# Shaping a nanobody against a DNA repair methyltransferase

A tryptophan on a helix near the N-terminus is the most distinctive residue of this site on methylated-DNA--[protein]-cysteine S-methyltransferase from Gammaproteobacteria. The binder is a nanobody (VHH). Every structure here, and every gain, loss or unchanged result, is computed rather than measured.

Target: MDDEFAQQLYAWLAQVPAGHVVTYGQLAALIGRPQGARWVGHRLSRLPPGSGLPWHRVVNASGRSSLPLDKGGSNRQLRLLQREGVVATAGRVSLKRYRWQP

Starting nanobody: EVQLVESGGGLVQPGGSLTLSCAASGSTSRILMMAWYRQAPGKKRELVAGIFSQGVTEYMDSVKGRFTISRDNAKNSVYLQMNSLRAEDTAVYYCTALLRIPGRLRLIIYWGQGTLVTVSS

This is the structural model for those sequences.
């Protein structure tokens, strides 16, 4: 695991504005690891409690939460997105409408 | 271009404290994040603490509660307050700055020269 990639991942994530989302694959490409979407997901799952980074703005390629449902994580992510004006229909966020294009 | 100058390293006893400083100069308005890395002999470099331009901080687990990163925007400087130091904290500590360059998607990382912290009786 390369902490330099993690620093870049965090810096990109911090720039995602409210009202927008990105995908794990998009973040992987931005940090120069286009095949690294799983690594990105794993790294974000290790963010400490109380992180101010907008992890909730990251969705999978289908526009859905990848957080576990059994702990209420997916519901919490979607509620945070709704507060920012990102509307999910049947658990899916429109990437056409909400994807951040930096 | 950004230049980073670290200071504050030295020899300290276990349980002691040090404050590391890093002054940034040059094109500092494009800095998105500043961070401290460390590298102990025979080990990989590891991210210790980071601070974003918005003030959000992140720490590695082993230093939480002992280390505090802070920023002085007027001086373009970041600080790492290290308390309750342990032998495993012995390392060369590097200041880094991560910048977005106009016209490029990739972020550029600048490294300081490093400052040695030795925690030993």
């Amino acid at each position: 695991m390369d902490d330099e990639f993690a620093q870049q991942l965090y810096a990109w994530l911090a720039q995602v504005p409210a009202g927008h989302v990105v995908t794990y694959g998009q973040l992987a490409a931005l940090i120069g690891r286009p095949q690294g979407a799983r690594w990105v997901g794993h790294r974000l799952s290790r963010l400490p409690p109380g992180s101010g980074l907008p992890w909730h703005r990251v969705v999978n390629a289908s526009g859905r939460s990848s957080l576990p449902l059994d702990k209420g994580g997916s519901n919490r992510q979607l509620r945070l997105l709704q507060r920012e004006g990102v509307v999910a229909t049947a658990g899916r966020v429109s990437l056409k409408r909400y994807r951040w294009q930096p | 271009e950004v230049q980073l100058v670290e200071s504050g390293g030295g020899l300290v006893q276990p349980g002691g404290s040090l404050t590391l400083s890093c002054a940034a100069s040059g094109s500092t308005s494009r800095i998105l994040m500043m961070a401290w890395y460390r590298q102990a002999p025979g080990k990989k470099r590891e991210l210790v603490a980071g601070i974003f331009s918005q003030g959000v901080t992140e720490y590695m687990d082993s230093v939480k509660g002992r280390f505090t990163i802070s920023r002085d925007n007027a001086k373009n400087s970041v600080y790492l307050q290290m308390n309750s130091l342990r032998a495993e904290d012995t390392a060369v500590y590097y200041c880094t700055a991560l910048l977005r360059i106009p016209g490029r998607l990739r972020l550029i990382i600048y490294w300081g020269q490093g400052t040695l912290v030795t925690v030993s009786s």

Numbering runs sequentially along each chain, not by an antibody scheme. Swaps are always in the binder, and each variant is built on and compared with the running best.

## CDR3 and CDR1

What does R106Y do in CDR3? It is expected to hurt. An aromatic ring replaces a positive charge, but neither the start nor this variant can be placed reliably on the target, so contacts offer no explanation.

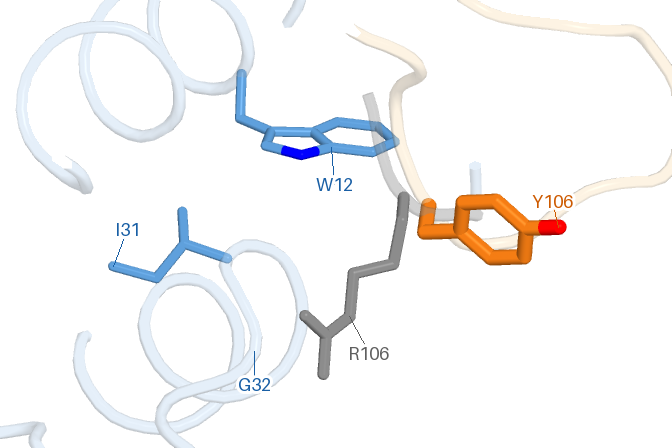
R106Y is shown near target W12, I31 and G32, with the old side chain gray, the new one orange and target residues blue. The close-ups each come from a single predicted structure, whose polar contacts are dashed; a bond that most other predictions lack is treated as absent in the text.

How does A35Y fare in CDR1? It is a predicted loss. Tyrosine needs much more room than alanine, but with the binding geometry uncertain for both, crowding is only a guess.

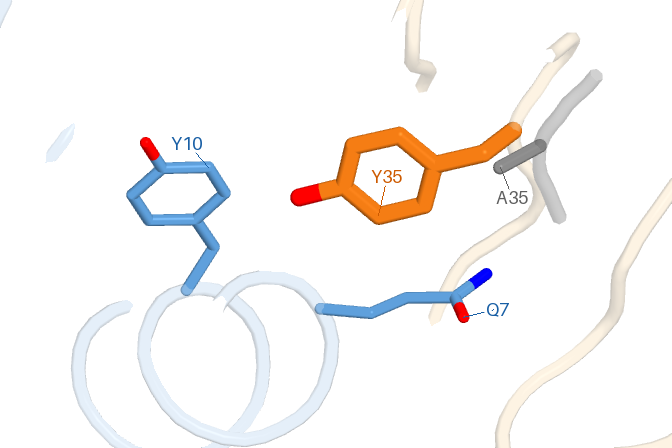
A35Y is shown with target Q7 and Y10.

What about L107Y in CDR3? This swap is expected to hurt, so the start remains the running best. Neither the leucine nor the tyrosine version gives a trustworthy model that could show why.

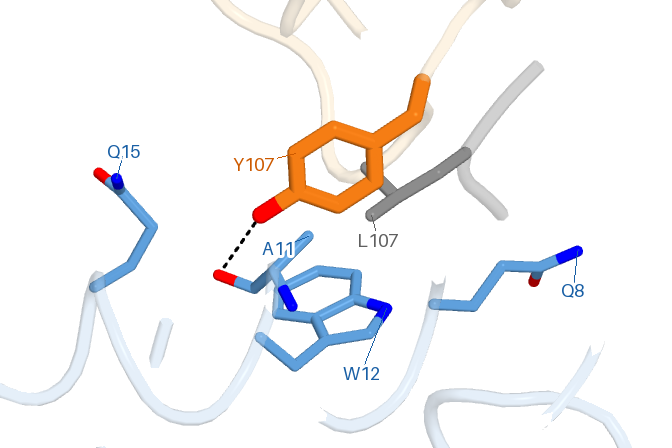
L107Y is shown with target Q8, A11, W12 and Q15.

## CDR2, with a CDR3 position

What follows from E58I in CDR2? It brings a large predicted gain and becomes the running best. The previously uncertain complex now has a defined arrangement, with binder I58 against target Y10. A branched hydrocarbon probably suits that ring better than glutamate, whose charge is costly to bury.

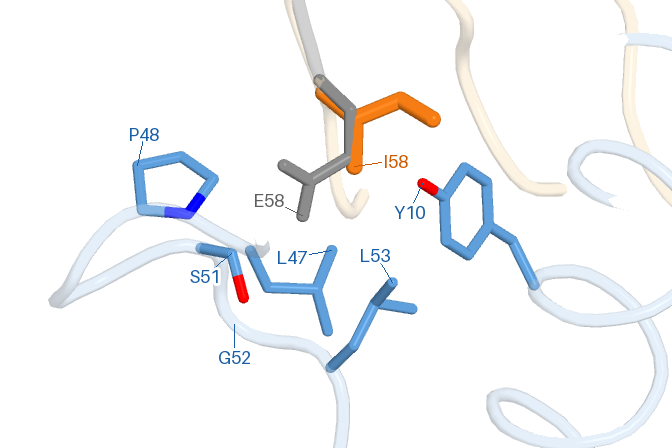
E58I is shown with target Y10, P48 and L53.

How do Q54N in CDR2 and R106K in CDR3 fare together? The pair is expected to help, and both are carried forward. Binder Q54 hydrogen-bonds to the backbone of target A14, whereas the shorter N54 has no lasting partner. Arginine and lysine at 106 both only graze target W12. These contacts do not explain the gain, and neither swap can take the credit alone.

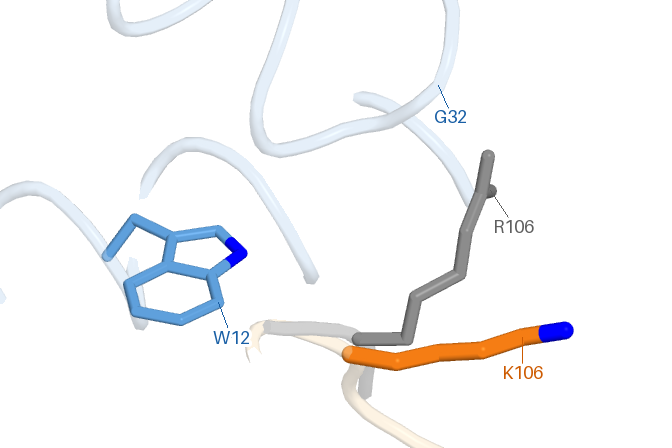
R106K is shown with target W12 and G32.

## CDR3 along the helix

What is the effect of L98Y in CDR3? It is a large predicted loss. Binder L98 nestles against target Q7, Q8 and A11, while the tyrosine variant has no reliable placement. The ring is probably too bulky for this spot.

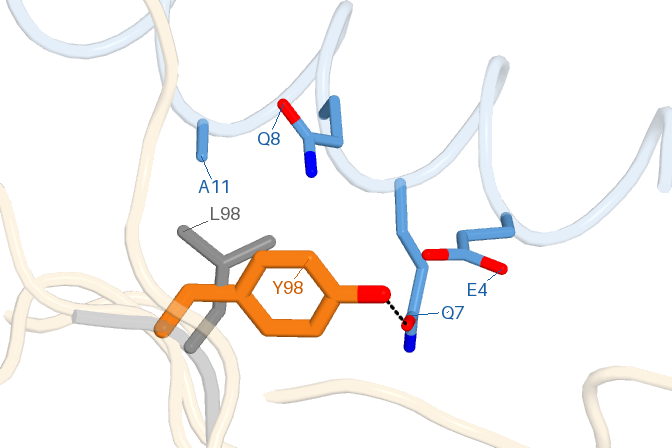
L98Y is shown with target E4, Q7, Q8 and A11.

Where does K106G in CDR3 leave the design? It is expected to hurt. Both residues merely brush target W12, so contacts do not account for the difference. Glycine may make the loop too flexible.

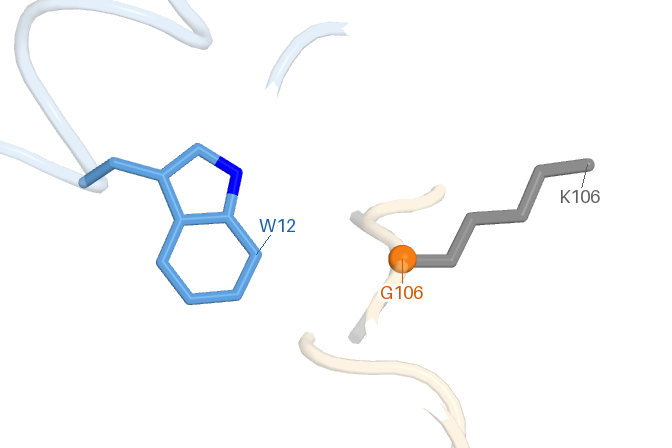
K106G is shown with target W12.

What happens with L105W in CDR3? A large loss is predicted. Binder L105 rests against target W12, L30 and P102. Tryptophan keeps the last two and adds a hydrogen bond to the P102 backbone, but loses W12. The new bond apparently cannot replace leucine's nonpolar fit.

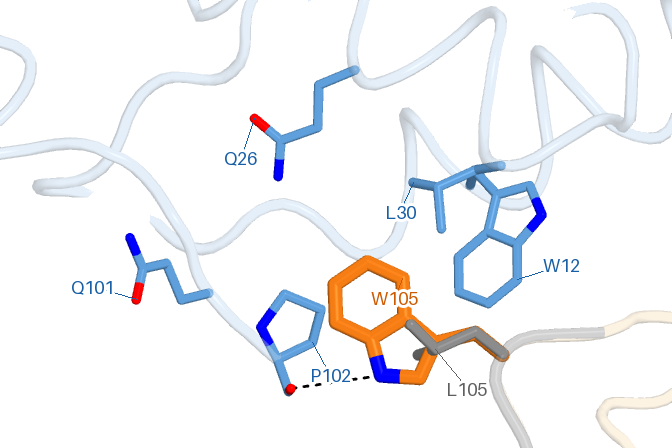
L105W is shown with target W12, L30 and P102.

What comes of pairing L98V and L105P in CDR3? They are expected to hurt badly. Valine keeps target Q7 but loses Q8 and A11, while proline gives up target L30 and P102 and only skims W12. The backbone of binder L107 gains a hydrogen bond to target Q8, but binder Y37 leaves target E4. Reduced packing is a plausible cause, though the blame cannot be divided between the swaps.

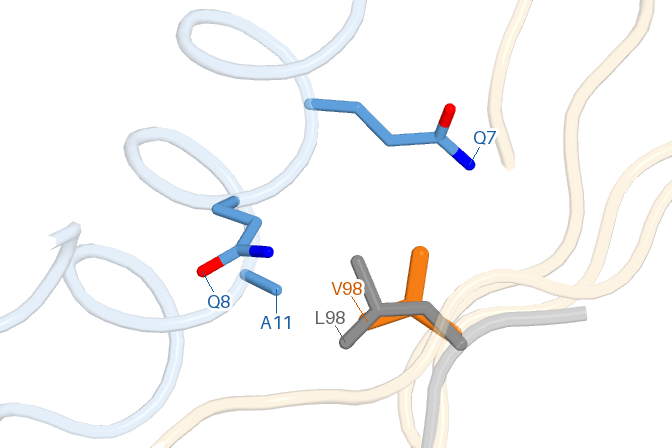
L98V is shown with target Q7, Q8 and A11.

And L105W together with I109L, also in CDR3? The result is a predicted loss. Of leucine's three target partners, W105 retains only P102, and binder L98 loses target A11. The setback is milder than with L105W alone, suggesting that I109L offsets some of it. Contacts do not show how, since either residue at 109 lies against target E4.

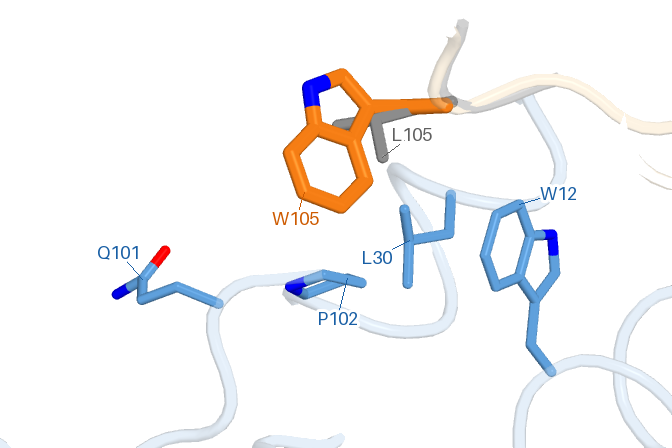
L105W is shown with target W12, L30, Q101 and P102.

## Around target Q7 and W12

What does M33D do in CDR1? It is predicted to be about neutral, and the running best keeps methionine. Packing against target Q7 gives way to a hydrogen bond with it, while binder F52 loses target A14 and binder L98 loses target A11. The polar bond may roughly balance the lost packing.

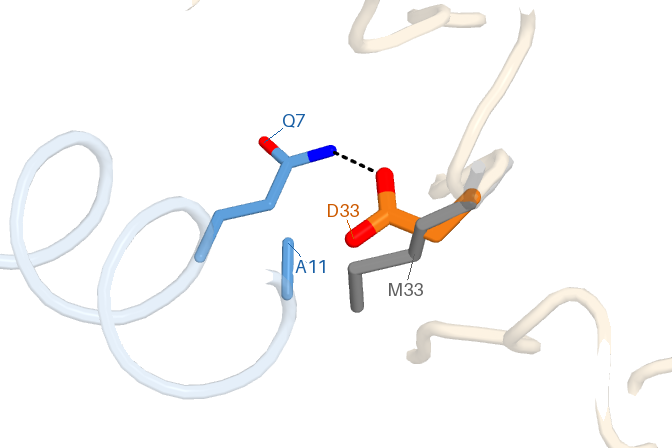
M33D is shown with target Q7 and A11.

How does R100V fare in CDR3? It is expected to hurt greatly. Binder R100 lies against target W12, whereas valine makes no persistent contact. Arginine's long chain and flat, charged tip suit an aromatic ring, and valine is probably too short to reach it.

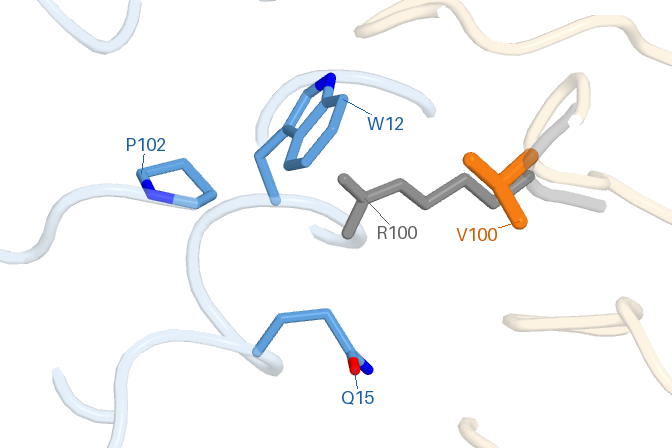
R100V is shown with target W12, Q15 and P102.

What about L107R in the same loop? This is a large predicted loss. Binder L107 fits against target Q8 and W12, but with arginine the complex can no longer be modelled with confidence. The swap may force a charge into a place that favors nonpolar packing.

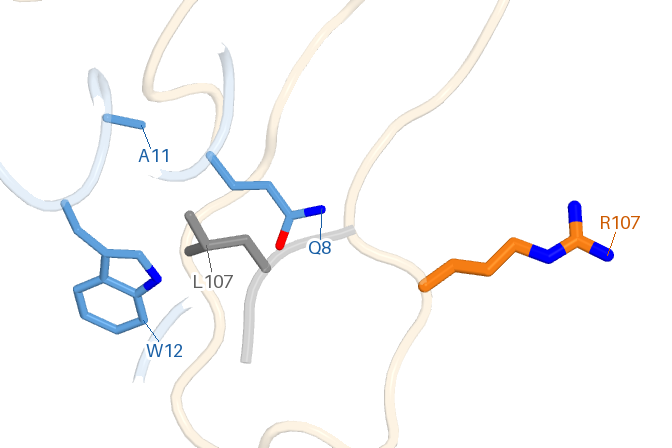
L107R, overlaid on the earlier design's pose, is shown with target Q8, A11 and W12.

## The target loop and neighboring helix

What follows from V56L in CDR2? It is expected to help and joins the running best. Both side chains contact target G52 and L53. The partners are unchanged, so a snugger fit from leucine's extra carbon is only an inference.

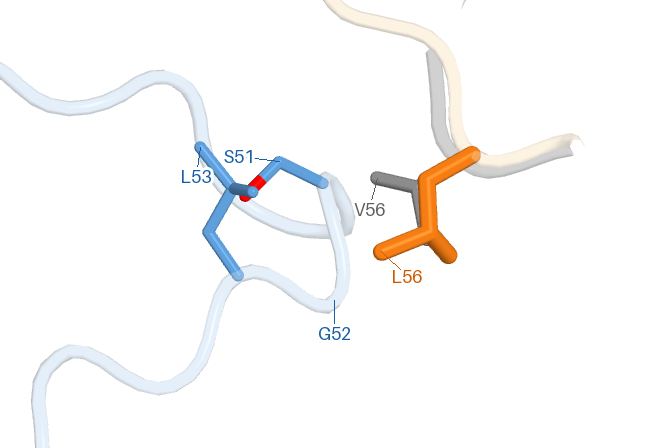
V56L is shown with target S51, G52 and L53.

What happens with L98A in CDR3? The predicted loss is large. Alanine loses target Q8 and scarcely reaches Q7 and A11. Binder M33, S53 and L107 gain contacts with target Y10, Q15 and Q8, respectively, but in the framework Y37 loses target E4 and L47 loses target D3. Alanine likely leaves a gap that shifts the interface. With the tyrosine result, this suggests that leucine's size matters.

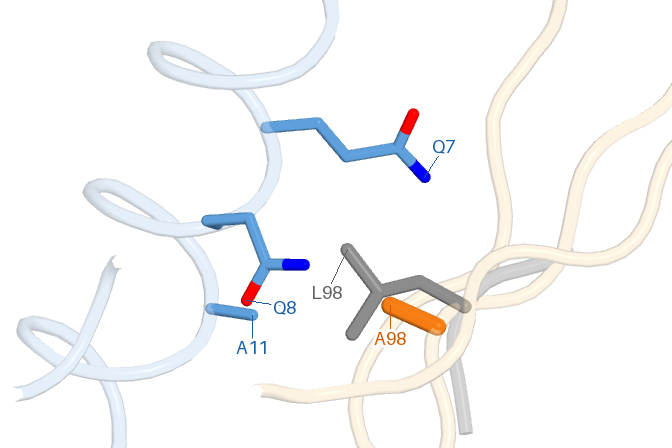
L98A is shown with target Q7, Q8 and A11.

How does F52Y fare in CDR2? It is expected to hurt severely. Binder F52 touches target Y10, A11, A14 and L53, and tyrosine keeps only the first two. Binder Y37 also loses its hold on target D3, and binder L47 leaves target Y10. The added hydroxyl probably fits poorly in this largely nonpolar patch and displaces the binder.

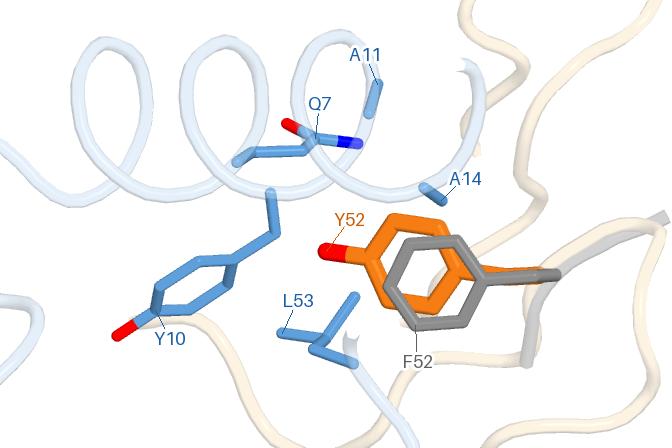
F52Y is shown with target Y10, A11, A14 and L53.

## The whole interface

The overall best design carries Q54N, V56L, E58I and R106K. It is a large predicted gain over the start, with a confidently modelled interface.

Final nanobody: EVQLVESGGGLVQPGGSLTLSCAASGSTSRILMMAWYRQAPGKKRELVAGIFSNGLTIYMDSVKGRFTISRDNAKNSVYLQMNSLRAEDTAVYYCTALLRIPGRLKLIIYWGQGTLVTVSS

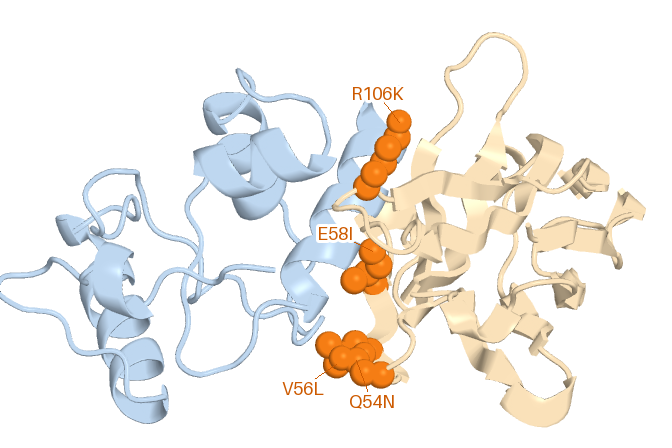
The final complex shows the target in pale blue, the binder in pale orange and side chains that differ from the start as orange spheres.

The predictions favor a binder that covers the target's N-terminal helix with closely sized, mostly nonpolar side chains. In CDR2, that means isoleucine at 58 against target Y10, phenylalanine at 52 between the helix and target L53, and leucine at 56 on the target loop. In CDR3, they favor leucine at 98 against target Q7, Q8 and A11, while leucines at 105 and 107 and a long arginine at 100 gather around target W12.

The framework supports the modelled fit: binder Y37 hydrogen-bonds to target D3 and Q7, binder R45 forms a salt bridge with target E4, and binder L47 contacts target D3 and Y10. Binder position 33 accepts methionine or aspartate, and N54 and K106 are supported only as a pair.

The predictions disfavor much larger or smaller residues at binder position 98, tryptophan at 105, valine at 100, arginine or tyrosine at 107, glycine or tyrosine at 106, glutamate at 58, and tyrosine at 35 or 52. On this surface they generally favor preserving close packing over trading it for a new hydrogen bond.